# Reading an antibody interface on a bacterial single-stranded DNA-binding protein

The surface covered here is a mixed one: a run of strand residues in which greasy side chains alternate with lysines, flanked by loops carrying a few acidic and polar groups. It belongs to the single-stranded DNA-binding protein from Erysipelotrichaceae, a member of a family that coats and protects exposed single-stranded DNA. The binder is an antibody Fv, a heavy variable domain (H:) paired with a light one (L:).

Target sequence: MINYMMLEGRLINDPQPIKLEKNLKLQFQLEFNYFGNKTGVINCSVWNEKAKELTYLEKGMKIVAAGSLVPLEWDNKKTGLKSHGHEFRITDARKID

Starting binder sequence: VH: QVQLVQSGAEVKKPGSSVKVSCKASGGSLDDFAISWVRQAPGQGLEWMGWIWPYFDFANYAQKFQGRVIITADESSNTAYMELNSLKSEDTAVYYCAKVAEGEVSEEYAILLFLLDIWGQGTMVTVSS VL: DIVLTQTPLSLPVSLGDQASISCRSSQSLLGSNGDNFLHWYLQKPGQSPKLLIYKASNRASGVPDRFSGSGSGTDFTLKISRVEAEDLGVYFCSQAMNIRSITFGAGTKLELK

Predicted structure:
């Protein structure tokens, strides 16, 4: 079963390092284009050794990234119900100049 | 409560190196990051870098990149800051400080880069 | 780099006065989660800095309620409702929006007239 995604996008915020038990997570958001001139935003994560490698990233940089989709759930305080989304778990990325 | 105790004052010549220690007690370096900040006489505070010892993960201010090495030894519960190629403008008090962790009960756990516990400071004097 | 500008640089007071210290940032310190990543430290004479206020308005443990922080985005204020002798020293604001560029304001010295 295939779970693979590749996006070219621009960081809209600086990466935030997060400690999750025994794991280091680097979290940021990418803005990407669809339908030519429309844009979307996706939550991204990078883990552990790859997170250390990508700490040079900062807001405004363009990258091409490859990885997989990971489902997210959280409690929606407005509705009291579970909310659902996705996170792009990046395993490879390169800065575009 | 975590406490940080630093090594004693040092007098150094230009071109040499200094290594300041920061020993933690009341908590383990496995559990938090350490930041290093200096203050030249009569001046403000200047951030140098930080280390997350559990991950062996360090970041340095651009001004100090290539001159500063921040390390930790979990077995002795001690962090270190080494500054190379010393110049007279490096004369300062050097502080280590504990980086506070974000609230775990929030929907997002974020490492906050605020400094909640500080060492007593180490005066480093660089003179001919 | 994000520049923090503190005013005034020196604030002479009498005990019991209200004091107000400003910190202006060259860029917004408002994070995506709604928190402002602006912190205040107090360095008393001959001592290390100590955390006073975090995330603009939250008092650190053991900080008296005469200290209050306010502001959002680029403009932040620290107020002391009634200055006591133990409040004298240098107040620094600090930001940490970028993990590679953590900066401090130049400091505001709160001192007796």

Residues are numbered sequentially along each chain, not by an antibody scheme. On the target, the strand stretch Q16 to K25 supplies I18, L20 and L24 as greasy points, K19, K22 and K25 as positive charges, and E21 as a negative one. The loops add N13, D14, T55, Y56 and E58, and K52 lies on a helix. Structures and outcomes alike are a prediction model's opinion of the interface; nothing here was measured at the bench. The starting binder had no pose the model trusted, so its contacts cannot be described. Each design below was compared with the working design, the best found up to that point.

## 1. H:A109I

Position 109 is in CDR-H3, the heavy chain's most variable loop. The substitution exchanged alanine's single methyl group for a larger, branched greasy side chain. With no reliable starting pose, the alanine had no contacts to report.

This design came out far ahead in the prediction and became the working design. A credible pose appeared, with H:I109 pairing backbone to backbone with target K19 and resting its side chain against that lysine. Added greasy bulk probably helped settle the loop, and as a lone substitution it earns the credit.

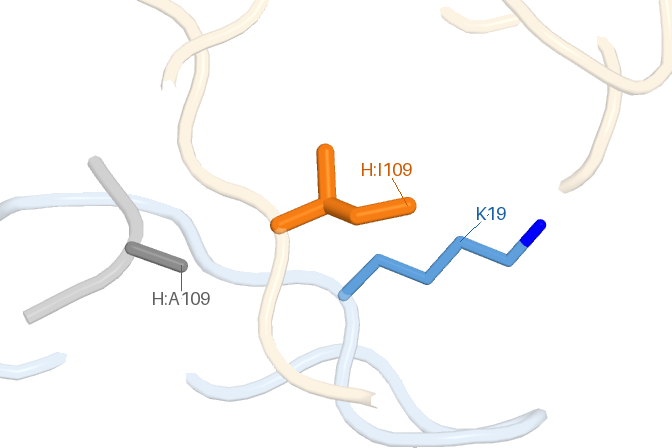
Close-up of H:A109I near target K19, with the old side chain gray, the new one orange and the target blue, and the old binder laid onto the new pose. Dashes in these pictures mark polar contacts in a single prediction; the discussion ignores those that don't recur across predictions.

## 2. H:Y108N + H:L111E

Both residues are in CDR-H3. In the working design, H:Y108 lay against target I18 and L20, while H:L111 used its backbone to hydrogen-bond Q16. The substitutions put a small polar side chain at 108 and an acidic one at 111.

The pair was predicted to be strongly deleterious, and the working design stayed. The model no longer held a trustworthy pose, so there are no new contacts to read. Losing greasy surface at both positions is a plausible cause, but the two effects cannot be separated.

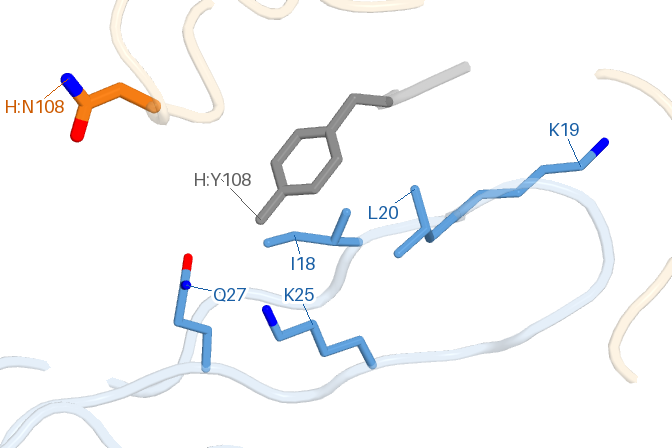
Close-up of H:Y108N near target I18, K19, L20, K25 and Q27, with the variant laid onto the earlier design's pose.

## 3. H:Y108P + L:R100Q

Here H:Y108, still set against I18 and L20, became proline. In CDR-L3, L:R100 became glutamine; the arginine had packed on target T55 and Y56, hydrogen-bonded the backbone of Y56 and formed a salt bridge with E58.

The design came out behind, and was not carried forward. H:P108 made no lasting contact. L:Q100 still packed on Y56 and hydrogen-bonded the backbone of T55, Y56 and L57, but it is uncharged, so the salt bridge was gone. Contacts from H:N59, H:E107 and H:I109 also disappeared. The likely cost is the lost tyrosine packing, the lost charge pair, or both.

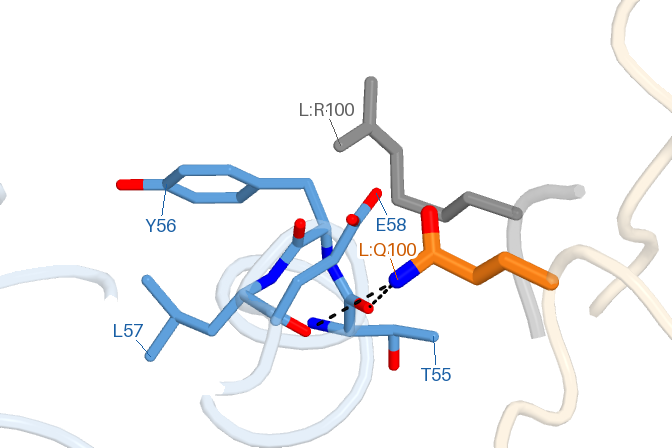
Close-up of L:R100Q near target T55, Y56, L57 and E58.

## 4. H:N59K

H:N59, in CDR-H2, hydrogen-bonded target T55. This single substitution replaced its compact, neutral side chain with a long, positively charged one.

It was predicted to be highly deleterious, and the working design stood. The confident pose vanished, leaving no new contacts to inspect. Target K52 is in the same neighborhood, so repulsion between like charges is a reasonable suspicion.

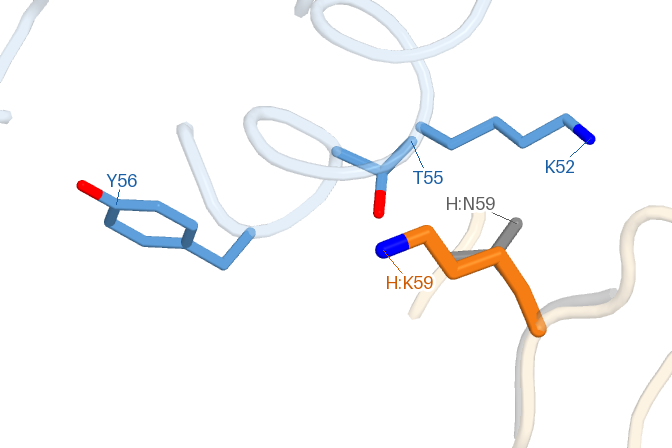
Close-up of H:N59K near target K52, T55 and Y56, with the variant laid onto the earlier design's pose.

## 5. H:E107R + H:Y108E

These neighbors sit in CDR-H3. H:E107 paired with target E21 through the backbone, yet its acidic side chain was close to that residue's like charge. H:Y108 packed on I18 and L20. The substitutions made 107 basic and 108 acidic.

The pair was predicted to be beneficial and became the working design. H:R107 now packed on E21 and formed a salt bridge with it; H:E108 kept I18, gave up L20 and formed a salt bridge with K25. The backbone of H:D30 gained a hydrogen bond to K19, while H:I109 no longer packed there. Matching each charge with its opposite probably helped, though the two substitutions were not tested apart.

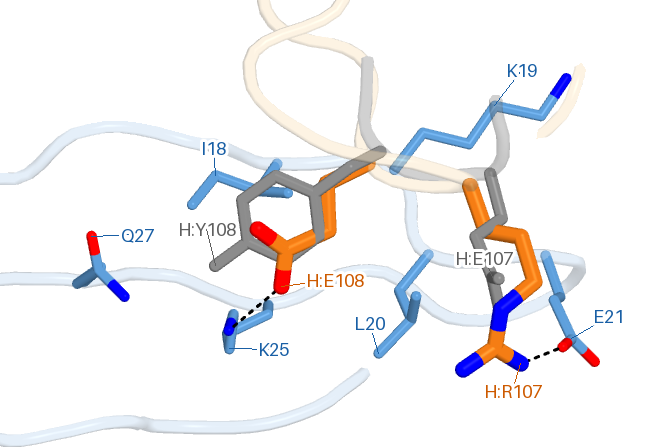
Close-up of H:Y108E and H:E107R near target I18, K19, L20, E21, K25 and Q27.

## 6. H:D56E + H:R107S + H:I110L

In CDR-H2, the backbone of H:D56 hydrogen-bonded target K52; the substitution lengthened the side chain but kept its charge. In CDR-H3, H:R107 held E21 by packing and a salt bridge, and became serine. H:I110, packed on Q16 and I18, became its isomer leucine.

The trio came out behind, so the previous design remained in place. H:E56 kept only marginal contact with K52, and H:S107 only grazed K19, L20 and E21. H:L110 held its old contacts and added P17. Some contacts appeared elsewhere, including one from L:N98 to D14. Loss of the arginine's charge opposite E21 is the clearest candidate cause, but it was not isolated.

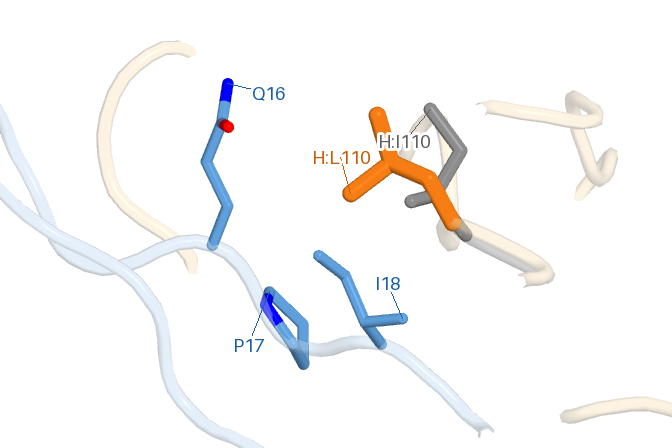
Close-up of H:I110L near target Q16, P17 and I18.

## 7. H:V104L + L:G31Y + L:S32T

H:V104, in CDR-H3, had no steady target contact, and neither did L:G31 or L:S32 in CDR-L1. The substitutions lengthened a greasy side chain, gave a bare glycine an aromatic ring with a hydroxyl, and added a methyl group to a serine.

This design came out ahead and was carried forward. H:L104 reached I18. L:Y31 packed on N13 and Q16, and its side chain hydrogen-bonded N13 and the backbone of D14. L:T32 packed on I12 and N13 and hydrogen-bonded N13. Larger side chains evidently filled unused space in the model, but the gain belongs to the group.

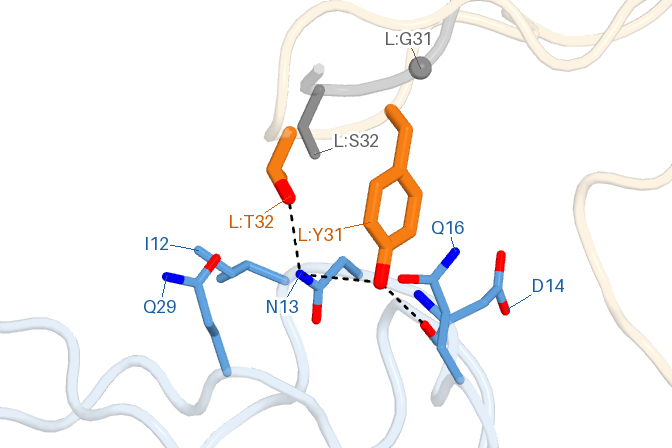
Close-up of L:G31Y and L:S32T near target I12, N13, D14, Q16 and Q29.

## 8. H:I109T + L:Y31G + L:N98R

H:I109 paired with K19 through the backbone, L:Y31 held N13, D14 and Q16, and L:N98, in CDR-L3, packed on and hydrogen-bonded D14. The substitutions made 109 more polar, stripped 31 back to glycine and gave 98 a long positive side chain.

The combination was predicted to be deleterious, and the working design was retained. H:T109 preserved the backbone pairing, and L:R98 formed salt bridges with D14 and E58. L:G31, however, touched nothing steadily. The new charge pairs may not have made up for the missing tyrosine, though the loss of greasy bulk at 109 could also matter.

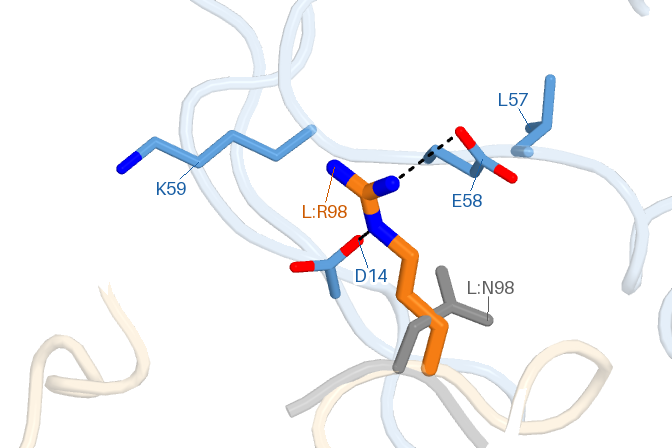
Close-up of L:N98R near target D14, L57, E58 and K59.

## 9. H:F113R + L:R100P

H:F113, near the end of CDR-H3, packed on target P17, and L:R100 packed on T55 and Y56. One substitution put a charge where an aromatic ring had been; the other replaced a long basic side chain with a short, rigid one.

The design came out far behind, leaving the working design as it was. H:R113 merely grazed Q16, and L:P100 had no steady contact. H:I110 also lost I18, and L:Y31 lost N13. Removing packing at both positions probably hurt, in shares that cannot be assigned.

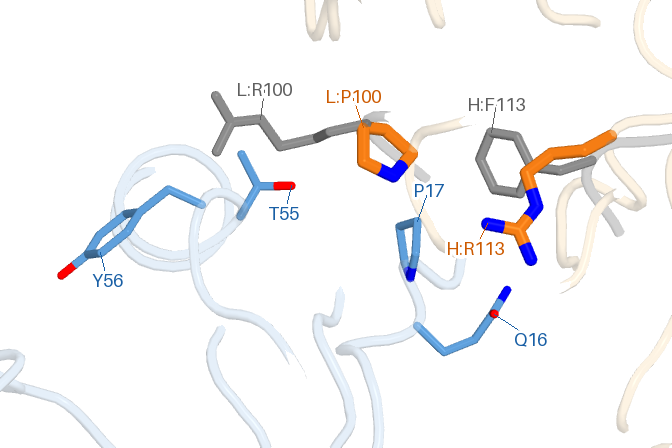
Close-up of L:R100P and H:F113R near target Q16, P17, T55 and Y56.

## 10. H:Y54A + H:L111F + L:Y31N

H:Y54, in CDR-H2, lay across target K19 and K22. H:L111 made only slight contact with P17, and L:Y31 engaged N13, D14 and Q16. The substitutions cut 54 to a methyl group, made 111 aromatic and left 31 with a short polar side chain.

A large deleterious effect was predicted, and nothing was carried forward. H:A54 and L:N31 had no steady contacts, and H:F111 had only weak ones with Q16 and P17. A new backbone hydrogen bond from H:D30 to K19 did not rescue the design. Loss of two aromatic side chains is the likely reason, without showing which mattered more.

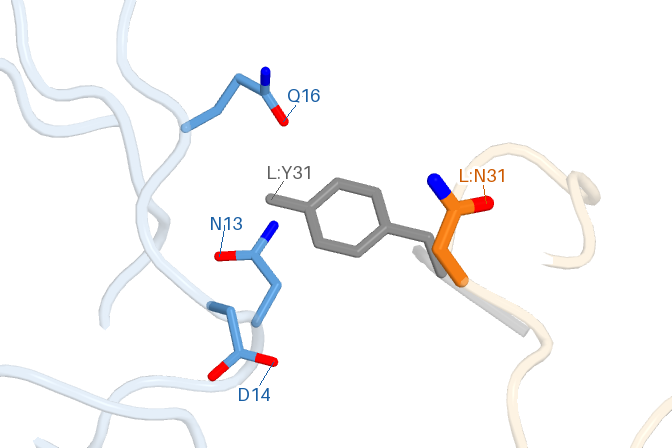
Close-up of L:Y31N near target N13, D14 and Q16.

## 11. H:F55L + H:L104F + H:F113Y

H:F55, in CDR-H2, packed on K19, K22, N23 and L24, with its backbone hydrogen-bonded to K52. H:L104 packed on I18, and H:F113 on P17. The substitutions removed an aromatic ring at 55, introduced one at 104 and added a hydroxyl at 113.

The trio was predicted to be severely deleterious, and the working design held its place. Yet H:L55 and H:Y113 kept their contacts, and H:F104 added Q27 to I18. H:E101 even gained a salt bridge with K19, although H:R107 lost its packing on E21 and L:Y31 its hydrogen bond to N13. These modest changes do not explain so large a drop.

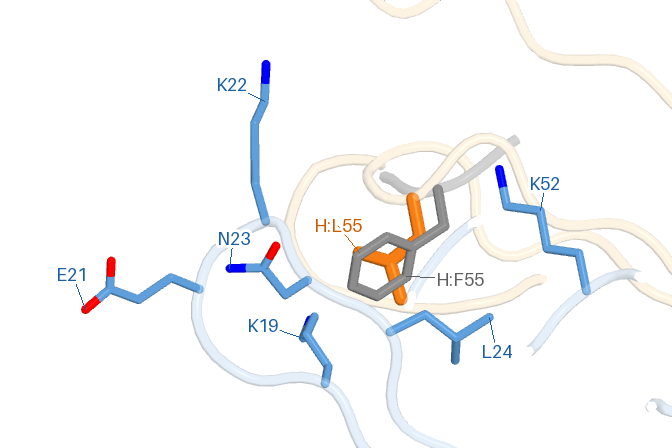
Close-up of H:F55L near target K19, E21, K22, N23, L24 and K52.

## 12. H:R107G + H:L111F + H:F113Y

All three positions are in CDR-H3. H:R107 packed on and formed a salt bridge with target E21, H:L111 touched P17 lightly, and H:F113 packed on P17. The arginine lost its whole side chain, while the other two positions received aromatic residues.

This design came out behind, and its substitutions were dropped. H:G107 only skimmed K19, L20 and E21. H:F111 was no better engaged than the leucine, and H:Y113 still packed on P17. The missing positive charge opposite E21 is the most visible loss, though the other changes may have contributed.

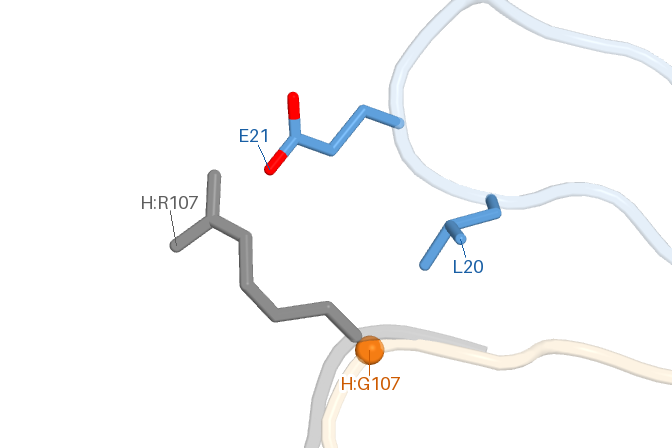
Close-up of H:R107G near target L20 and E21.

## 13. H:F57R + H:I109V

H:F57, in CDR-H2, packed on target L24, K52 and T55, and H:I109 held K19 through its backbone. The first substitution exchanged an aromatic ring for a positive charge; the second trimmed one carbon from a greasy side chain.

The pair came out far behind, and the working design was unchanged. No dependable pose survived from which to read contacts. Arginine's charge facing K52 is the more obvious suspect, but the valine cannot be cleared.

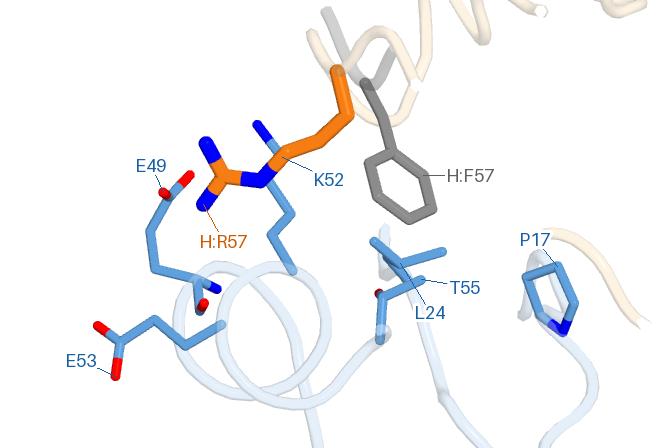
Close-up of H:F57R near target P17, L24, E49, K52, E53 and T55, with the variant laid onto the earlier design's pose.

## 14. H:D56S + H:F57M

These CDR-H2 neighbors were changed together. H:D56 was now only marginally in touch with target K52, while H:F57 packed on L24, K52 and T55. Serine removed a negative charge, and methionine kept greasy bulk without the ring.

The design was predicted to be deleterious and was set aside. H:M57 kept all three contacts and H:S56 its marginal one; the recorded loss was the hydrogen bond from L:Y31 to N13. Contacts therefore explain little, though removing a negative charge near K52 may have played a part.

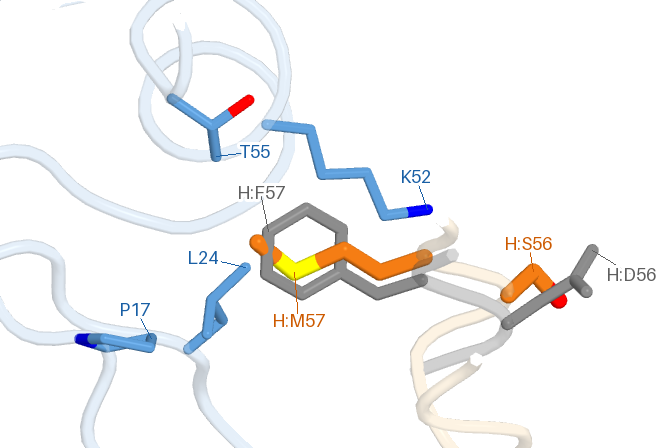
Close-up of H:F57M and H:D56S near target P17, L24, K52 and T55.

## 15. H:L115F + L:F37S

H:L115, at the end of CDR-H3, had no steady contact with the target. L:F37, in CDR-L1, made only faint contact with Q16. The heavy chain gained an aromatic ring as the light chain lost one.

The pair came out ahead and became the working design. Neither H:F115 nor L:S37 touched the target steadily, so direct contacts do not account for the gain. An effect within the antibody itself is possible, but unproven.

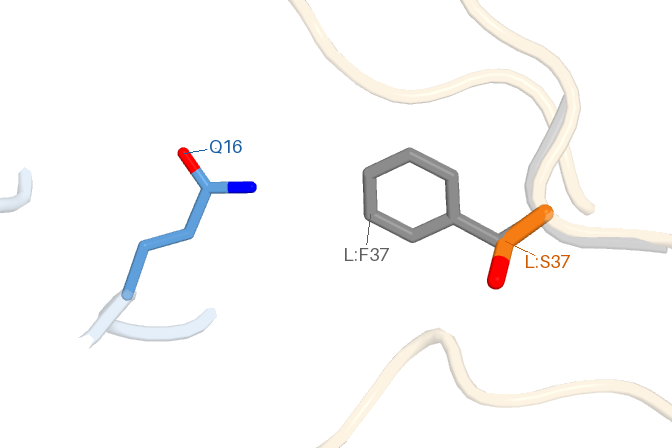
Close-up of L:F37S near target Q16.

## 16. H:L29I

H:L29, in CDR-H1, had no steady target contact. The substitution merely moved the branch point of a greasy side chain of the same size.

It was predicted to be neutral, and the working design was kept. H:I29 also stayed clear of the target, which fits so conservative a change.

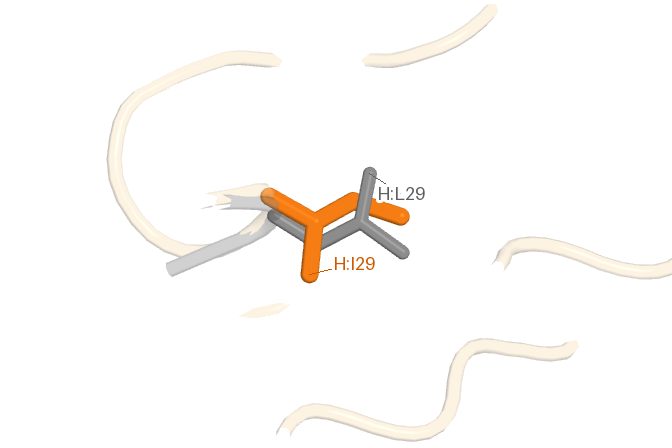
Close-up of H:L29I, with no target residue close enough to be drawn.

## 17. H:Y54E

H:Y54 packed on target K19 and K22. Here, unaccompanied, it was replaced by a smaller, negatively charged side chain.

The prediction was again essentially neutral, so the tyrosine stayed. H:E54 packed on K19 and formed a salt bridge with it, but lost K22; L:R100 gained a side-chain hydrogen bond to the backbone of Y56. Attraction between opposite charges probably offset the lost aromatic surface.

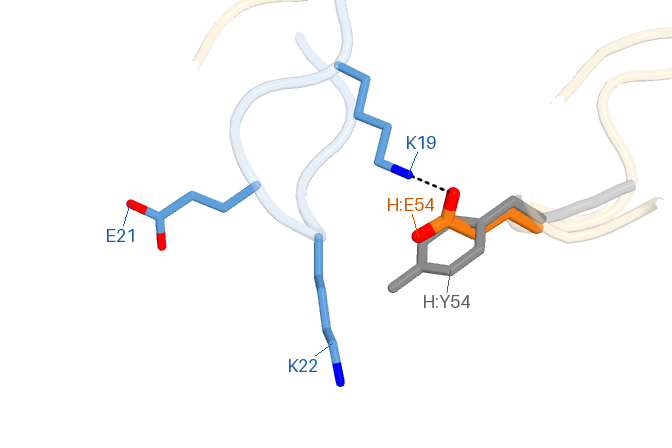
Close-up of H:Y54E near target K19, E21 and K22.

## 18. H:F57Y + H:L104M + L:R100K

H:F57 packed on L24, K52 and T55, H:L104 on I18, and L:R100 on T55 and Y56. The substitutions added a hydroxyl at 57, made 104 more flexible and kept the positive charge at L:100 on a different side chain.

The trio came out behind and was not adopted. H:Y57 kept its packing and gained a hydrogen bond to T55, and H:M104 stayed on I18. L:K100 lost Y56, while H:Y54 lost K19 and H:R107 lost its backbone pairing and packing with E21. Lysine lacks arginine's broad, flat end group, which may explain the weaker hold at L:100, but the overall deficit has no single owner.

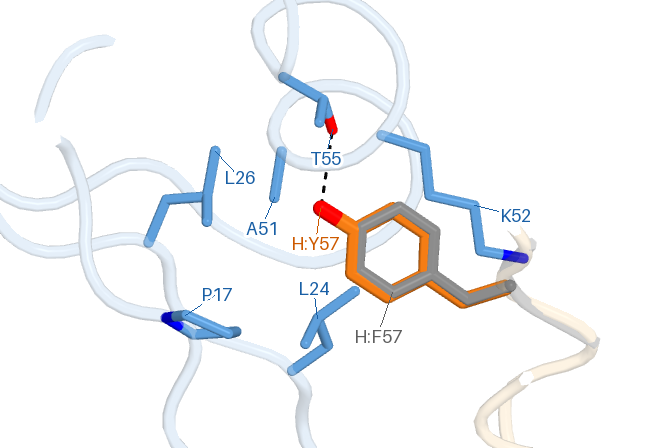
Close-up of H:F57Y near target P17, L24, L26, A51, K52 and T55.

## The final design

The best design overall was the one carrying H:L115F + L:F37S on top of the earlier accepted substitutions. It was predicted to be far better than the starting binder, with a confident interface.

Final binder sequence: VH: QVQLVQSGAEVKKPGSSVKVSCKASGGSLDDFAISWVRQAPGQGLEWMGWIWPYFDFANYAQKFQGRVIITADESSNTAYMELNSLKSEDTAVYYCAKVAEGELSEREIILLFLFDIWGQGTMVTVSS VL: DIVLTQTPLSLPVSLGDQASISCRSSQSLLYTNGDNSLHWYLQKPGQSPKLLIYKASNRASGVPDRFSGSGSGTDFTLKISRVEAEDLGVYFCSQAMNIRSITFGAGTKLELK

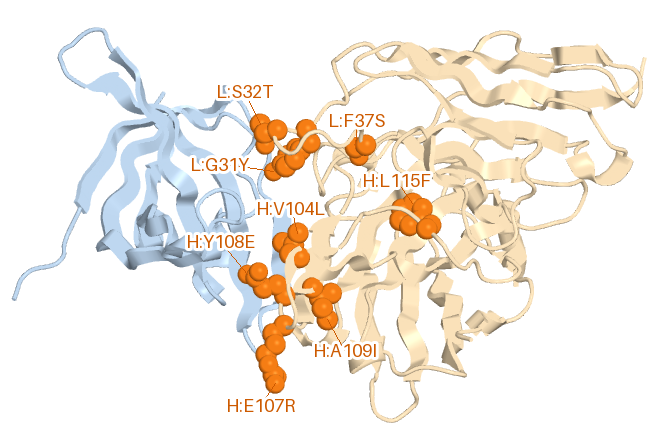
The whole final complex, with the target pale blue, the binder pale orange and the side chains that differ from the start shown as orange spheres.

## What this target wants from a binder

The predictions favor a heavy chain that lays greasy and aromatic side chains along the strand and places charges opposite their partners. Isoleucine at H:109 has the clearest support, because its gain over alanine was isolated. Threonine and valine there appeared only in losing combinations. Asparagine at H:59 also looks worth keeping, since lysine alone was strongly unfavorable.

In the final model, H:W52, H:F55 and H:F57 form a greasy, largely aromatic platform over P17, L24 and the carbon chains of nearby lysines. Arginine at H:57 is best avoided, and none of the designs that altered H:55 or H:57 came out ahead, though every one also changed something else. H:54 is more tolerant: tyrosine and glutamate scored alike, while alanine appeared only in a losing group.

At the tip of CDR-H3, the favored pattern is a positive side chain at H:107 facing E21 and a negative one at H:108 facing K25. That pair won together, and serine or glycine at 107 appeared only in losing groups. Leucine at H:104, isoleucine at H:110 and phenylalanine at H:113 supply greasy contacts with I18, Q16 and P17; a charge at 113 looks risky.

On the light chain, tyrosine at L:31 and threonine at L:32 suit the polar N13 and D14 loop, and arginine at L:100 suits T55 and Y56. Glutamine, proline and lysine at L:100 all sat in losing combinations. A new salt bridge is no guarantee, as L:N98R showed in its group, and the gain from H:L115F + L:F37S is a reminder that contacts do not tell the whole story.